Antibody recognition of a Microbulbifer lipoprotein: side-chain replacements at a mixed hydrophobic and charged site

The site examined on this lipoprotein from Microbulbifer posed a mixed chemical problem. Leucine and valine side chains formed a hydrophobic patch, and beside it lay strands bearing tyrosines, glutamates, an arginine and a lysine. A binder therefore had to cover the hydrophobic part while meeting each charge with a suitable partner. The binder was an antibody Fv, made of one heavy and one light variable domain. Binding was never measured here; every structure and every effect described below was computed by a structure prediction model.

The target sequence was: MMVLTIGCAQHSDSSEIVINEVTGSGTDENKTEFCSDFTVSLESAEDFFRKAKPISLKQLHDEHDYLPCYSYGTASVGSKSCTWEIRAGNTAELKCGTTVQLFACDDCLPPQ

The starting antibody, heavy chain then light chain, was: VH: QVQLVESGGGLVKPGGSLRLSCAASGFTLSNSDITWIRQAPGQGLEWVSYIDRKGGETYYADSVKGRFTISRDNAKNSLFLQMNSLRVEDTAVYYCARIQHGFSLGVWGQGTTVTVSS VL: DIQMTQSPSSLSASVGDRVTITCRASQSIGDFLNWYQQKPGKAPKLLIYAADILYSGVPSRFSGSGSGTDFTLTISSLQPEDFATYYCQQSLSYPLITFGQGTRLEIK

Co-folded model of the target and the binder:
């Protein structure tokens, strides 16, 4: 029984995302006024990735609102340096090295 | 109407330099991830260089590292590719393209031709 | 780097034919696969993204399928304007964009 030993919290590098910084916020083109109130704090980013699940591009397209407002910053996965982007609508991307992974959070609080 | 327009191509001798421009209209270029793609005569598409919108990180194909420099001028809403130490194999049509959601290339310029020949 | 291999390199077909072009990635790329059409003297244009989602304005005779390493572009009933070269492109290693070598479609 693997219950948990689980290593759960102590798995491989790919299983734990450590949020290091919030670098800034941005918007898809021509949406600056629409997005002026959107930001993600360090604490919100940590909460997001704690609750989020990996998704595919098709899931992003079919199951989630892809909104133009985002915040971004830096993260670590084990020894890898990564960047994150969290968008309004509770979707995200994480880029470690040259590859991207997508996330969504169904249980996250609305971004401020 | 969103648009990208390349310019600055021409004929240059091996070892020479050339600066390509990509002007954006209908959108703010600094809010977009932009890439250079090239196509040698009769050949396929080859990625050259990339600049992202978050902090302006730059990336280069191995074939051009150390010779080409991508940069952005926000006041001109333009992207540039400085090409130094040009070789005959750099002969190509050079396109700039904007990366859209879904990580695909949705907006392309018409291309500008670079010919490197003795 | 992720290498993309297209098959065939070229083919000839008649108007009305069903045409299939394949693309293989050197490692799994999930659904991070795009298809482009390029006519002579023009820039490429996007047809399909996320392996099987049709880009806006693209005729419904185009479709995509696959995930992982093996992908297919299908034209269900070839039209004269479909004479072009087709490229696949992986987007998992973003920003290191990689294209297939292309498939030239000629109409008999």
């Amino acid at each position: 029984m693997m219950v948990l030993t689980i290593g759960c919290a102590q798995h491989s590098d790919s299983s734990e995302i450590v949020i290091n910084e919030v670098t800034g916020s941005g918007t898809d083109e021509n949406k600056t006024e629409f997005c002026s109130d959107f930001t993600v704090s360090l604490e919100s980013a940590e909460d997001f990735f704690r609750k989020a699940k990996p998704i595919s591009l098709k899931q992003l397209h079919d199951e989630h609102d892809y909104l133009p407002c985002y915040s971004y910053g830096t993260a670590s996965v084990g020894s890898k340096s990564c960047t994150w982007e969290i968008r309004a609508g509770n979707t995200a991307e994480l880029k470690c090295g040259t590859t991207v992974q997508l996330f969504a959070c169904d249980d996250c609080l609305p971004p401020q | 109407q969103v648009q990208l327009v390349e310019s600055g191509g021409g004929l240059v001798k091996p070892g020479g330099s050339l600066r390509l421009s990509c002007a954006a209209s209908g959108f703010t270029l600094s809010n977009s991830d932009i890439t250079w793609i090239r196509q040698a005569p009769g050949q396929g598409l080859e990625w050259v260089s990339y600049i992202d919108r978050k902090g302006g990180e730059t990336y280069y194909a191995d074939s051009v590292k150390g010779r080409f420099t991508i940069s952005r001028d926000n006041a001109k809403n333009s992207l540039f590719l400085q090409m130094n130490s040009l070789r005959v194999e750099d002969t190509a049509v050079y396109y700039c393209a904007r990366i859209q959601h879904g990580f695909s290339l949705g907006v392309w310029g018409q291309g500008t031709t670079v010919t490197v020949s003795s | 780097d992720i290498q993309m291999t297209q098959s065939p390199s070229s083919l000839s077909a008649s108007v009305g034919d069903r045409v299939t072009i394949t693309c293989r990635a050197s490692q799994s790329i999930g659904d991070f696969l795009n298809w482009y059409q390029q006519k002579p003297g023009k820039a490429p244009k996007l047809l399909i993204y996320a392996a099987d989602i049709l880009y806006s304005g693209v005729p419904s005779r185009f479709s995509g399928s696959g995930s992982g390493t093996d992908f297919t572009l299908t034209i269900s009933s070839l039209q004269p304007e479909d004479f072009a070269t087709y490229y696949c492109q992986q987007s998992l290693s973003y920003p290191l964009i990689t294209f297939g070598q292309g498939t030239r479609l000629e109409i008999k």

Antibody residues are numbered sequentially along each chain. In the starting model, heavy Phe103 covered target Leu57, Val100 and Leu102, while heavy Arg53 and Lys54 faced target Tyr70 and Glu85. On the light chain, Asp31 bonded to the target around Leu57 and Lys58, and Leu92 and Ser93 met the strand near Thr98. This antibody served as the first current lead.

If heavy His101Gln, heavy Phe103Val and light Ile53His were made together, the binder was predicted to bind the target far worse, and the current lead was kept. Heavy His101 had rested against target Tyr66, heavy Phe103 on Leu57, Glu93, Val100 and Leu102, and light Ile53 on His61. In the mutant none of these contacts could be placed reliably. Valine lacks the broad aromatic ring of phenylalanine, which may have left the hydrophobic patch poorly covered, although the three replacements were not separated.

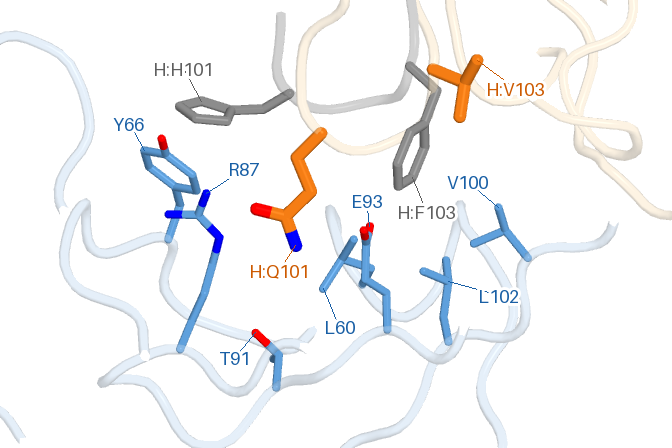
Close-up of heavy His101Gln and Phe103Val near target Leu60, Tyr66, Val100 and Leu102, with the old side chains in gray, the new ones in orange and the target residues in blue. Throughout, dashed lines are the polar contacts of just the one model drawn; the text counts only contacts that most of the models share.

Predicted binding affinity following light Ile53Val and light Ser91Arg turned out far lower, so the lead did not change. Light Ile53, in the second light CDR, had packed against target His61, and light Ser91, in the third, had made only marginal contact with Val100. The model gave no trustworthy placement for either new side chain. Arginine put a large, charged group where a small serine had been, a plausible source of the loss, but the slimmer valine could also have contributed.

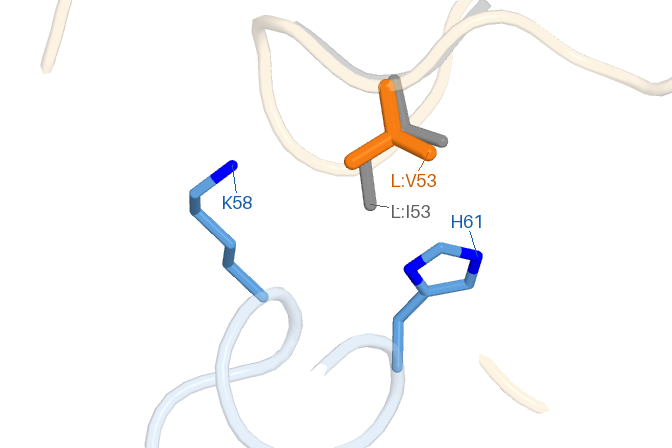
Close-up of light Ile53Val with target Lys58 and His61.

If heavy Lys54Leu and light Asp31Phe were introduced into the binder, binding to the target was expected to weaken severely, and the lead stood. Heavy Lys54 had packed on target Tyr70 and Tyr72 and formed salt bridges with Glu85 and Glu93. Light Asp31 had used its side chain to hydrogen-bond to the backbone of Leu57 and Lys58. Both replacements removed a charge, leucine the positive one facing two glutamates and phenylalanine the negative one near a lysine. This probably mattered, since the binding mode was no longer predicted with any assurance.

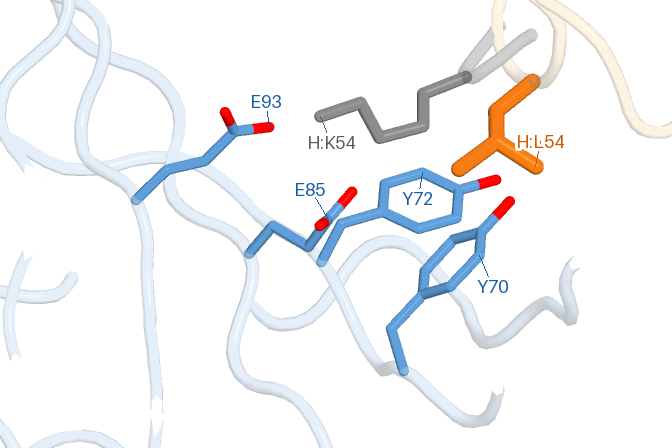
Close-up of heavy Lys54Leu, laid onto the earlier design's pose, with target Tyr70, Tyr72, Glu85 and Glu93.

Against the current lead, the heavy Phe103Met, light Ile53Arg mutant lost heavily on predicted affinity and was set aside. Heavy Phe103 had covered target Leu57, Val100 and Leu102 and touched Glu93, while light Ile53 had lain on His61. Neither replacement received a dependable position. Methionine is hydrophobic but not aromatic, so the missing ring was again a possible reason; the arginine, which exchanged a hydrophobic side chain for a charged one, could not be excluded.

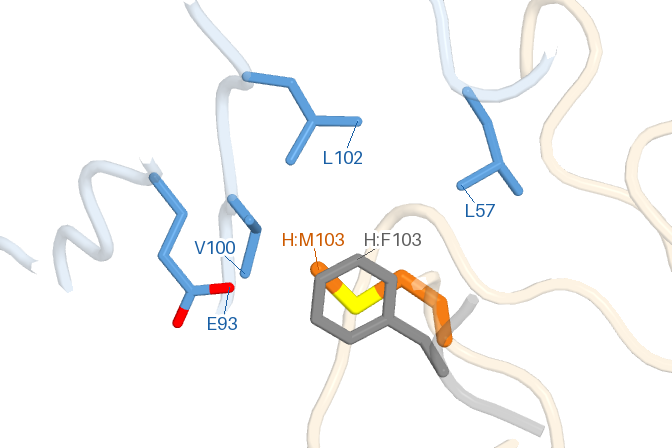
Close-up of heavy Phe103Met with target Leu57, Glu93, Val100 and Leu102.

If heavy Lys54Phe and light Tyr94Glu were made, the binder was predicted to bind the target far worse, leaving the lead as it was. Heavy Lys54 had combined packing on target Tyr70 and Tyr72 with salt bridges to Glu85 and Glu93. Light Tyr94 had only grazed Lys95 and Thr98. Phenylalanine could in principle stack on tyrosines, yet it could not answer the glutamates, which may be why the modelled complex became uncertain. The share owed to light Glu94 remained unknown.

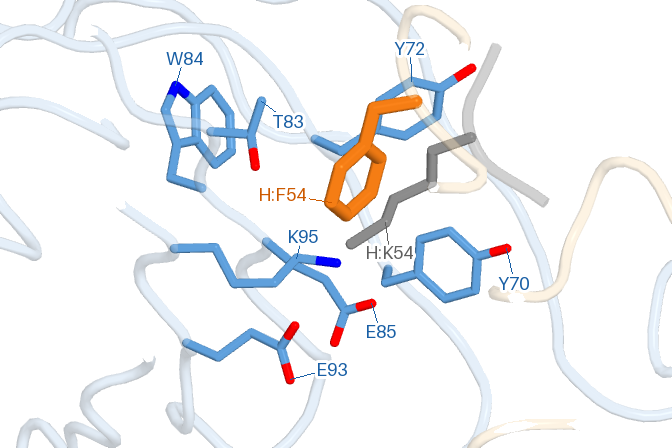
Close-up of heavy Lys54Phe with target Tyr70, Tyr72, Glu85, Glu93 and Lys95.

Predicted affinity following heavy Gly55Pro, light Ala50Lys, light Leu92Ile and light Ser93Lys turned out far lower, and none of the four was retained. Heavy Gly55 had made no steady contact. Light Ala50 had packed on target Leu57, light Leu92 had packed on Thr99 and shared a backbone-to-backbone hydrogen bond with Val100, and light Ser93 had hydrogen-bonded to Thr98. With all four changed, the interface could not be modelled reliably. The two lysines brought charge to places held by small side chains, a likely but unproven cause.

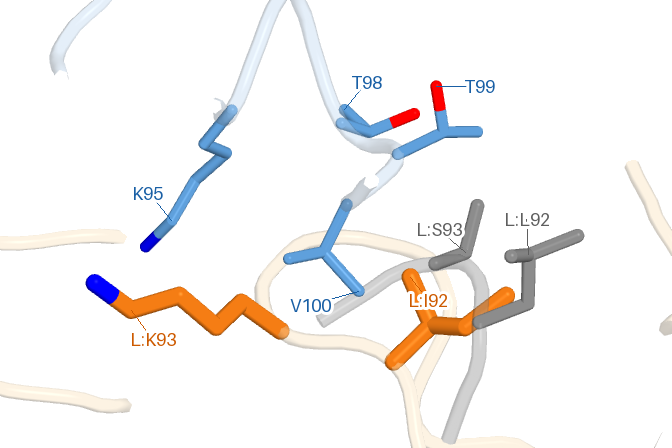
Close-up of light Leu92Ile and Ser93Lys, laid onto the earlier design's pose, with target Lys95, Thr98, Thr99 and Val100.

If heavy Arg53Lys, heavy Gly102Leu and light Gly30Asn were introduced into the binder, binding to the target was expected to improve, and this mutant became the current lead. Heavy Lys53 still packed on target Tyr70 but gave up the hydrogen bond to Tyr70 and the salt bridge with Glu85 that arginine had made, and it remained near the like charge of Arg87. Heavy Gly102 had scarcely met Leu57, whereas Leu102 packed on Leu57, Leu60 and His61. Light residue 30 touched nothing before or after. The added hydrophobic surface of heavy Leu102 offered the simplest explanation, though the trio was tested only as a whole. Heavy Asn31 also gained a contact with Asp28.

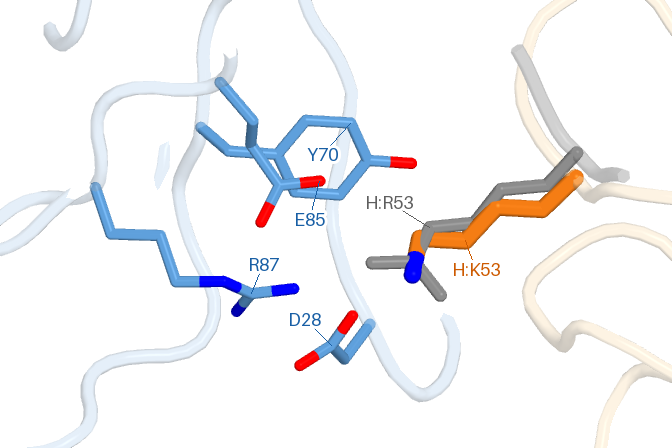
Close-up of heavy Arg53Lys with target Asp28, Tyr70, Glu85 and Arg87.

Against the current lead, the light Tyr49Arg, light Ser93Arg mutant lost heavily on predicted affinity, and neither replacement was carried forward. Light Tyr49, a framework residue, had packed on and hydrogen-bonded to target His61, and light Ser93 had hydrogen-bonded to Thr98. Their replacements had no settled place in the model. Two bulky positive groups had taken over from an aromatic and a small polar side chain, which could plausibly have disturbed the close fit.

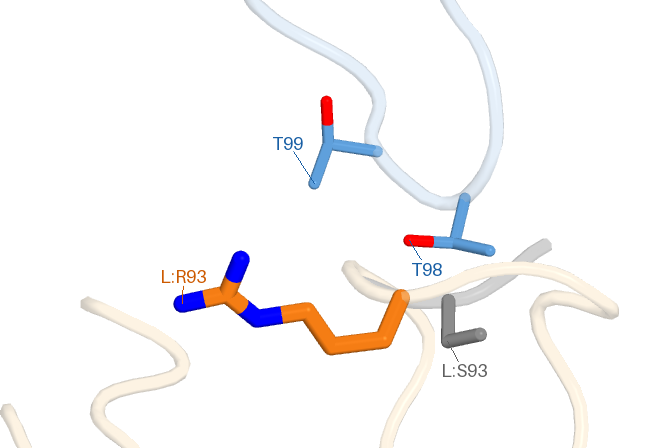
Close-up of light Ser93Arg with target Thr98 and Thr99.

If heavy Arg98Gly, heavy Phe103Leu and light Phe32Arg were made, the binder was predicted to bind the target far worse, so the lead was retained. Heavy Arg98 had made only slight contact with target Glu29. Heavy Phe103 and light Phe32, by contrast, had both packed on Leu57 and Leu102, with heavy Phe103 also reaching Glu93 and Val100. The model lost confidence in the whole arrangement. Two aromatic rings had left the hydrophobic patch at once, one of them for a charged side chain, and this was the probable reason.

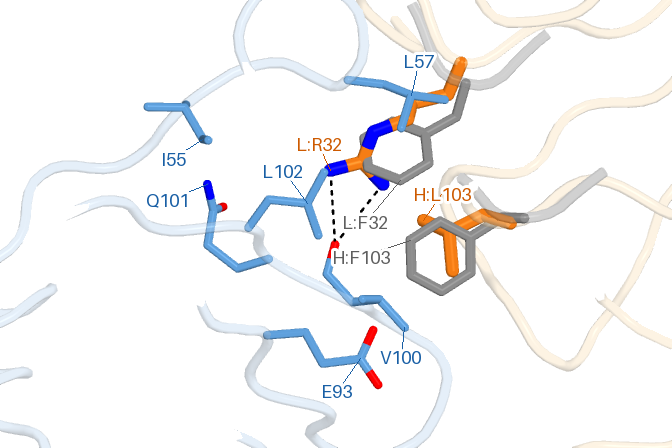
Close-up of light Phe32Arg and heavy Phe103Leu with target Leu57, Glu93, Val100 and Leu102.

Predicted affinity following heavy Asn31Leu, light Tyr49Ser and light Ser91Asn turned out about unchanged, and the lead was not replaced. Heavy Asn31, in the first heavy CDR, had packed on target Asp28; Leu31 packed on Glu29 instead. Light Ser49 lost both the packing and the hydrogen bond to His61, and light residue 91 made no steady contact in either form. Heavy Leu102 also let go of Leu60, and light Ser93 lost its hydrogen bond to Thr98. The contacts suggested a loss that the prediction did not show.

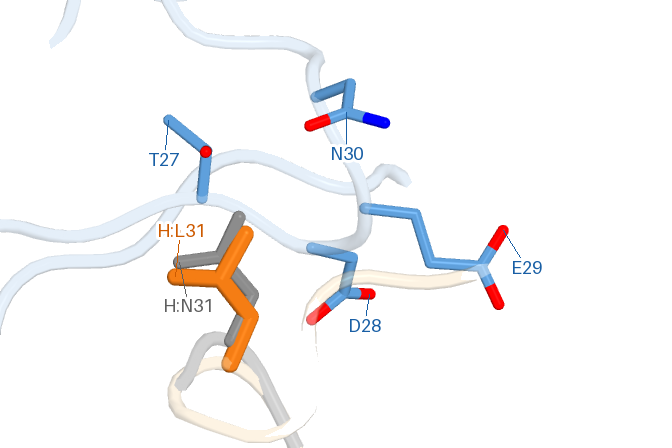
Close-up of heavy Asn31Leu with target Thr27, Asp28, Glu29 and Asn30.

If heavy Thr28Ile, heavy Lys54Arg, light Ile53Leu and light Leu96Ile were introduced into the binder, binding to the target was expected to stay about the same, and the lead remained in place. Heavy Thr28 exchanged a hydrogen bond to target Asn30 for packing on it. Heavy Arg54 kept Tyr70, Tyr72 and the salt bridge with Glu85, but came close to the like charge of Lys95. Light Leu53 still packed on His61, while light Ile96 lost Thr98, as did the hydrogen bond of light Ser93. Heavy Lys53 gained a salt bridge with Glu85. Most replacements preserved the type of side chain, which was consistent with so small an effect.

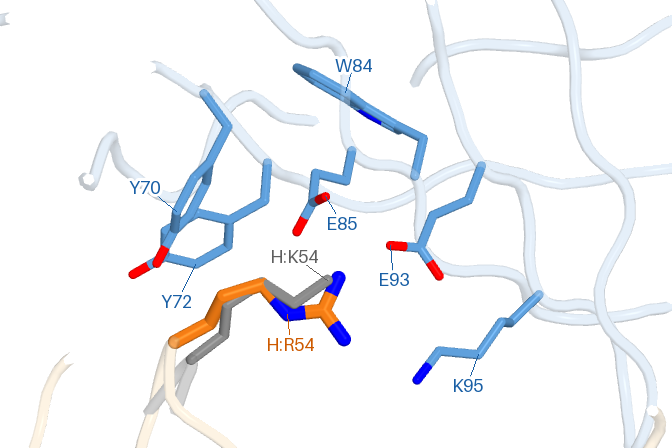
Close-up of heavy Lys54Arg with target Tyr70, Tyr72, Glu85, Glu93 and Lys95.

Against the current lead, the heavy Asn31Leu, heavy Leu102Arg mutant lost heavily on predicted affinity and was not adopted. Heavy Asn31 had packed on target Asp28, and heavy Leu102 on Leu57, Leu60 and His61. Neither new side chain could be positioned with confidence. Because heavy Leu31 had been tolerated in an earlier combination, suspicion fell on Arg102, which placed a charge against a largely hydrophobic surface.

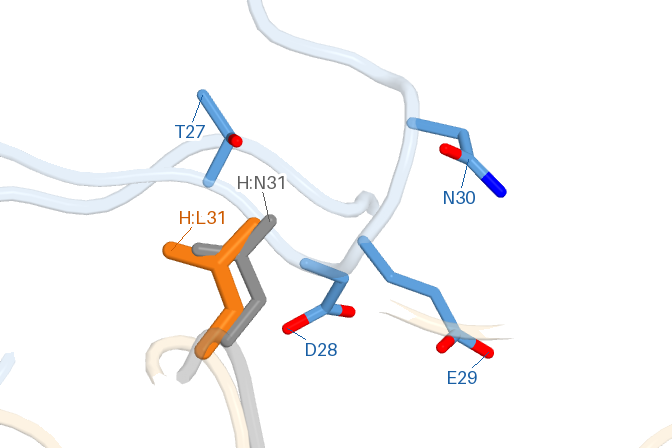
Close-up of heavy Asn31Leu with target Thr27, Asp28, Glu29 and Asn30.

If light Tyr94Thr and light Ile97Thr were made, the binder was predicted to bind the target better, and both replacements entered the new lead. Light Tyr94 had hydrogen-bonded through its backbone to target Lys95 and, backbone to backbone, to Thr98; Thr94 kept only the second bond. Light residue 97 made no steady contact before or after, and heavy Asn31 lost its packing on Asp28. Nothing in these contacts accounted for the gain.

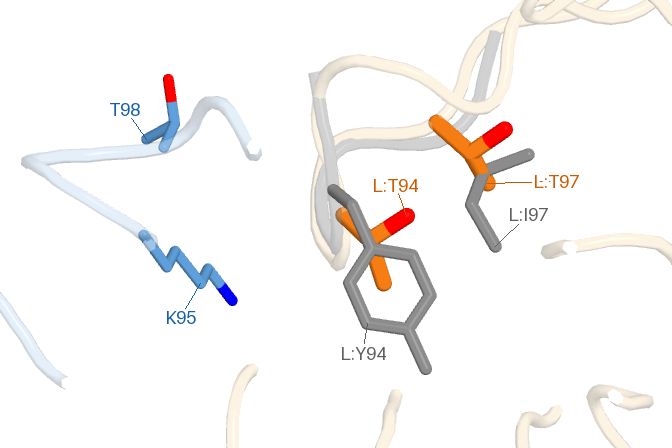
Close-up of light Tyr94Thr and Ile97Thr with target Lys95 and Thr98.

Predicted affinity following light Asp31Asn and light Leu96Val turned out far lower, and the lead was left untouched. Light Asp31 had hydrogen-bonded through its side chain to the backbone of target Leu57 and Lys58 and packed on Leu57, while light Leu96 had packed on Thr98. The mutant yielded no credible interface. Asparagine resembles aspartate in size but carries no negative charge, so the charge near Lys58 may have been important; the effect of light Val96 was not isolated.

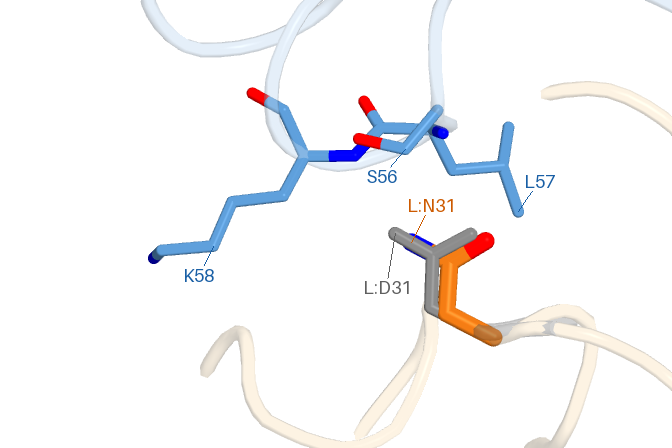
Close-up of light Asp31Asn, laid onto the earlier design's pose, with target Ser56, Leu57 and Lys58.

If heavy Lys54His, heavy Gly55Ile, heavy His101Tyr and light Leu96Tyr were introduced into the binder, binding to the target was expected to improve, and the four replacements defined a new lead. Heavy Lys54 had packed on target Tyr72 and formed a salt bridge with Glu85. His54 packed on Tyr70, Tyr72 and Glu85 and hydrogen-bonded to Glu85. Heavy Ile55 came only marginally near Thr23 and Tyr72, heavy Tyr101 lost the former contact with Tyr66, and light Tyr96 kept the packing on Thr98. Light Ser93 lost a hydrogen bond to the Thr98 backbone. Histidine, both aromatic and polar, suited a pocket of tyrosines and a glutamate, but the gain belonged to the set.

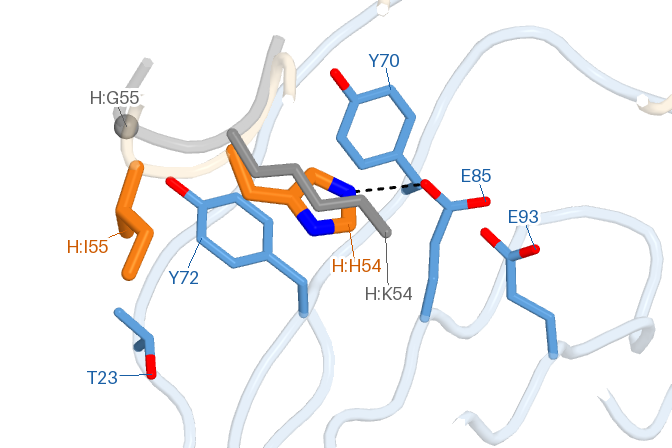
Close-up of heavy Lys54His and Gly55Ile with target Thr23, Tyr70, Tyr72, Glu85 and Glu93.

Against the current lead, the heavy Asn31Leu, light Asp52Ser mutant won on predicted affinity and took its place. Heavy Asn31 had made only fleeting contact with target Thr27, Glu29 and Asn30, whereas Leu31 packed on Glu29 and Asn30. Light Asp52 had packed on Lys58 and formed a salt bridge with it; Ser52 hardly reached it. The larger hydrophobic side chain of heavy Leu31 may have compensated for the lost salt bridge, but the two replacements were not tested apart.

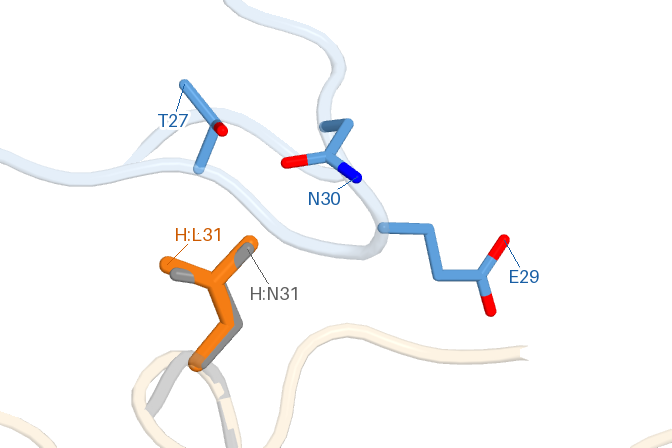
Close-up of heavy Asn31Leu with target Thr27, Glu29 and Asn30.

This last mutant was the best design overall, with a predicted affinity far above that of the starting antibody and a confidently modelled interface. Its heavy and light chains were: VH: QVQLVESGGGLVKPGGSLRLSCAASGFTLSLSDITWIRQAPGQGLEWVSYIDKHIGETYYADSVKGRFTISRDNAKNSLFLQMNSLRVEDTAVYYCARIQYLFSLGVWGQGTTVTVSS VL: DIQMTQSPSSLSASVGDRVTITCRASQSINDFLNWYQQKPGKAPKLLIYAASILYSGVPSRFSGSGSGTDFTLTISSLQPEDFATYYCQQSLSTPYTTFGQGTRLEIK

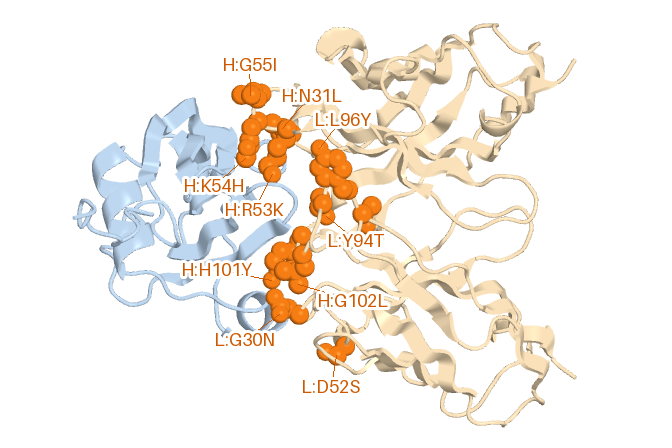
The whole final complex, with the target in pale blue, the binder in pale orange and the side chains that differ from the start as orange spheres.

Taken together, the predictions favored a binder that filled the hydrophobic patch of target Leu57, Val100 and Leu102 with aromatic rings. Heavy Phe103 and light Phe32 did so in the final model, and every mutant that replaced heavy Phe103, whether with valine, methionine or leucine, was predicted to fare far worse, though always alongside other changes. Heavy position 102 favored leucine, which covered Leu57, Leu60 and His61; arginine there was best avoided.

Facing target Tyr70, Tyr72 and Glu85, heavy position 54 called for a side chain that could both pack and engage the glutamate. Lysine, arginine and histidine met that need, while leucine and phenylalanine appeared only in failing pairs. Light Asp31 was best kept, since both mutants lacking it failed in the model, yet the salt bridge of light Asp52 with Lys58 proved dispensable in the final combination. Light position 53 favored isoleucine or leucine against His61.

Along the strand near Thr98, the predictions favored keeping light Leu92 and a small light Ser93, and they gave no support to lysine or arginine at position 93. Heavy Leu31 was neutral in one combination and part of a gain in another, so its value probably depended on its surroundings. Because nearly every conclusion rests on replacements made together, single exchanges at these positions would be the clearest next test.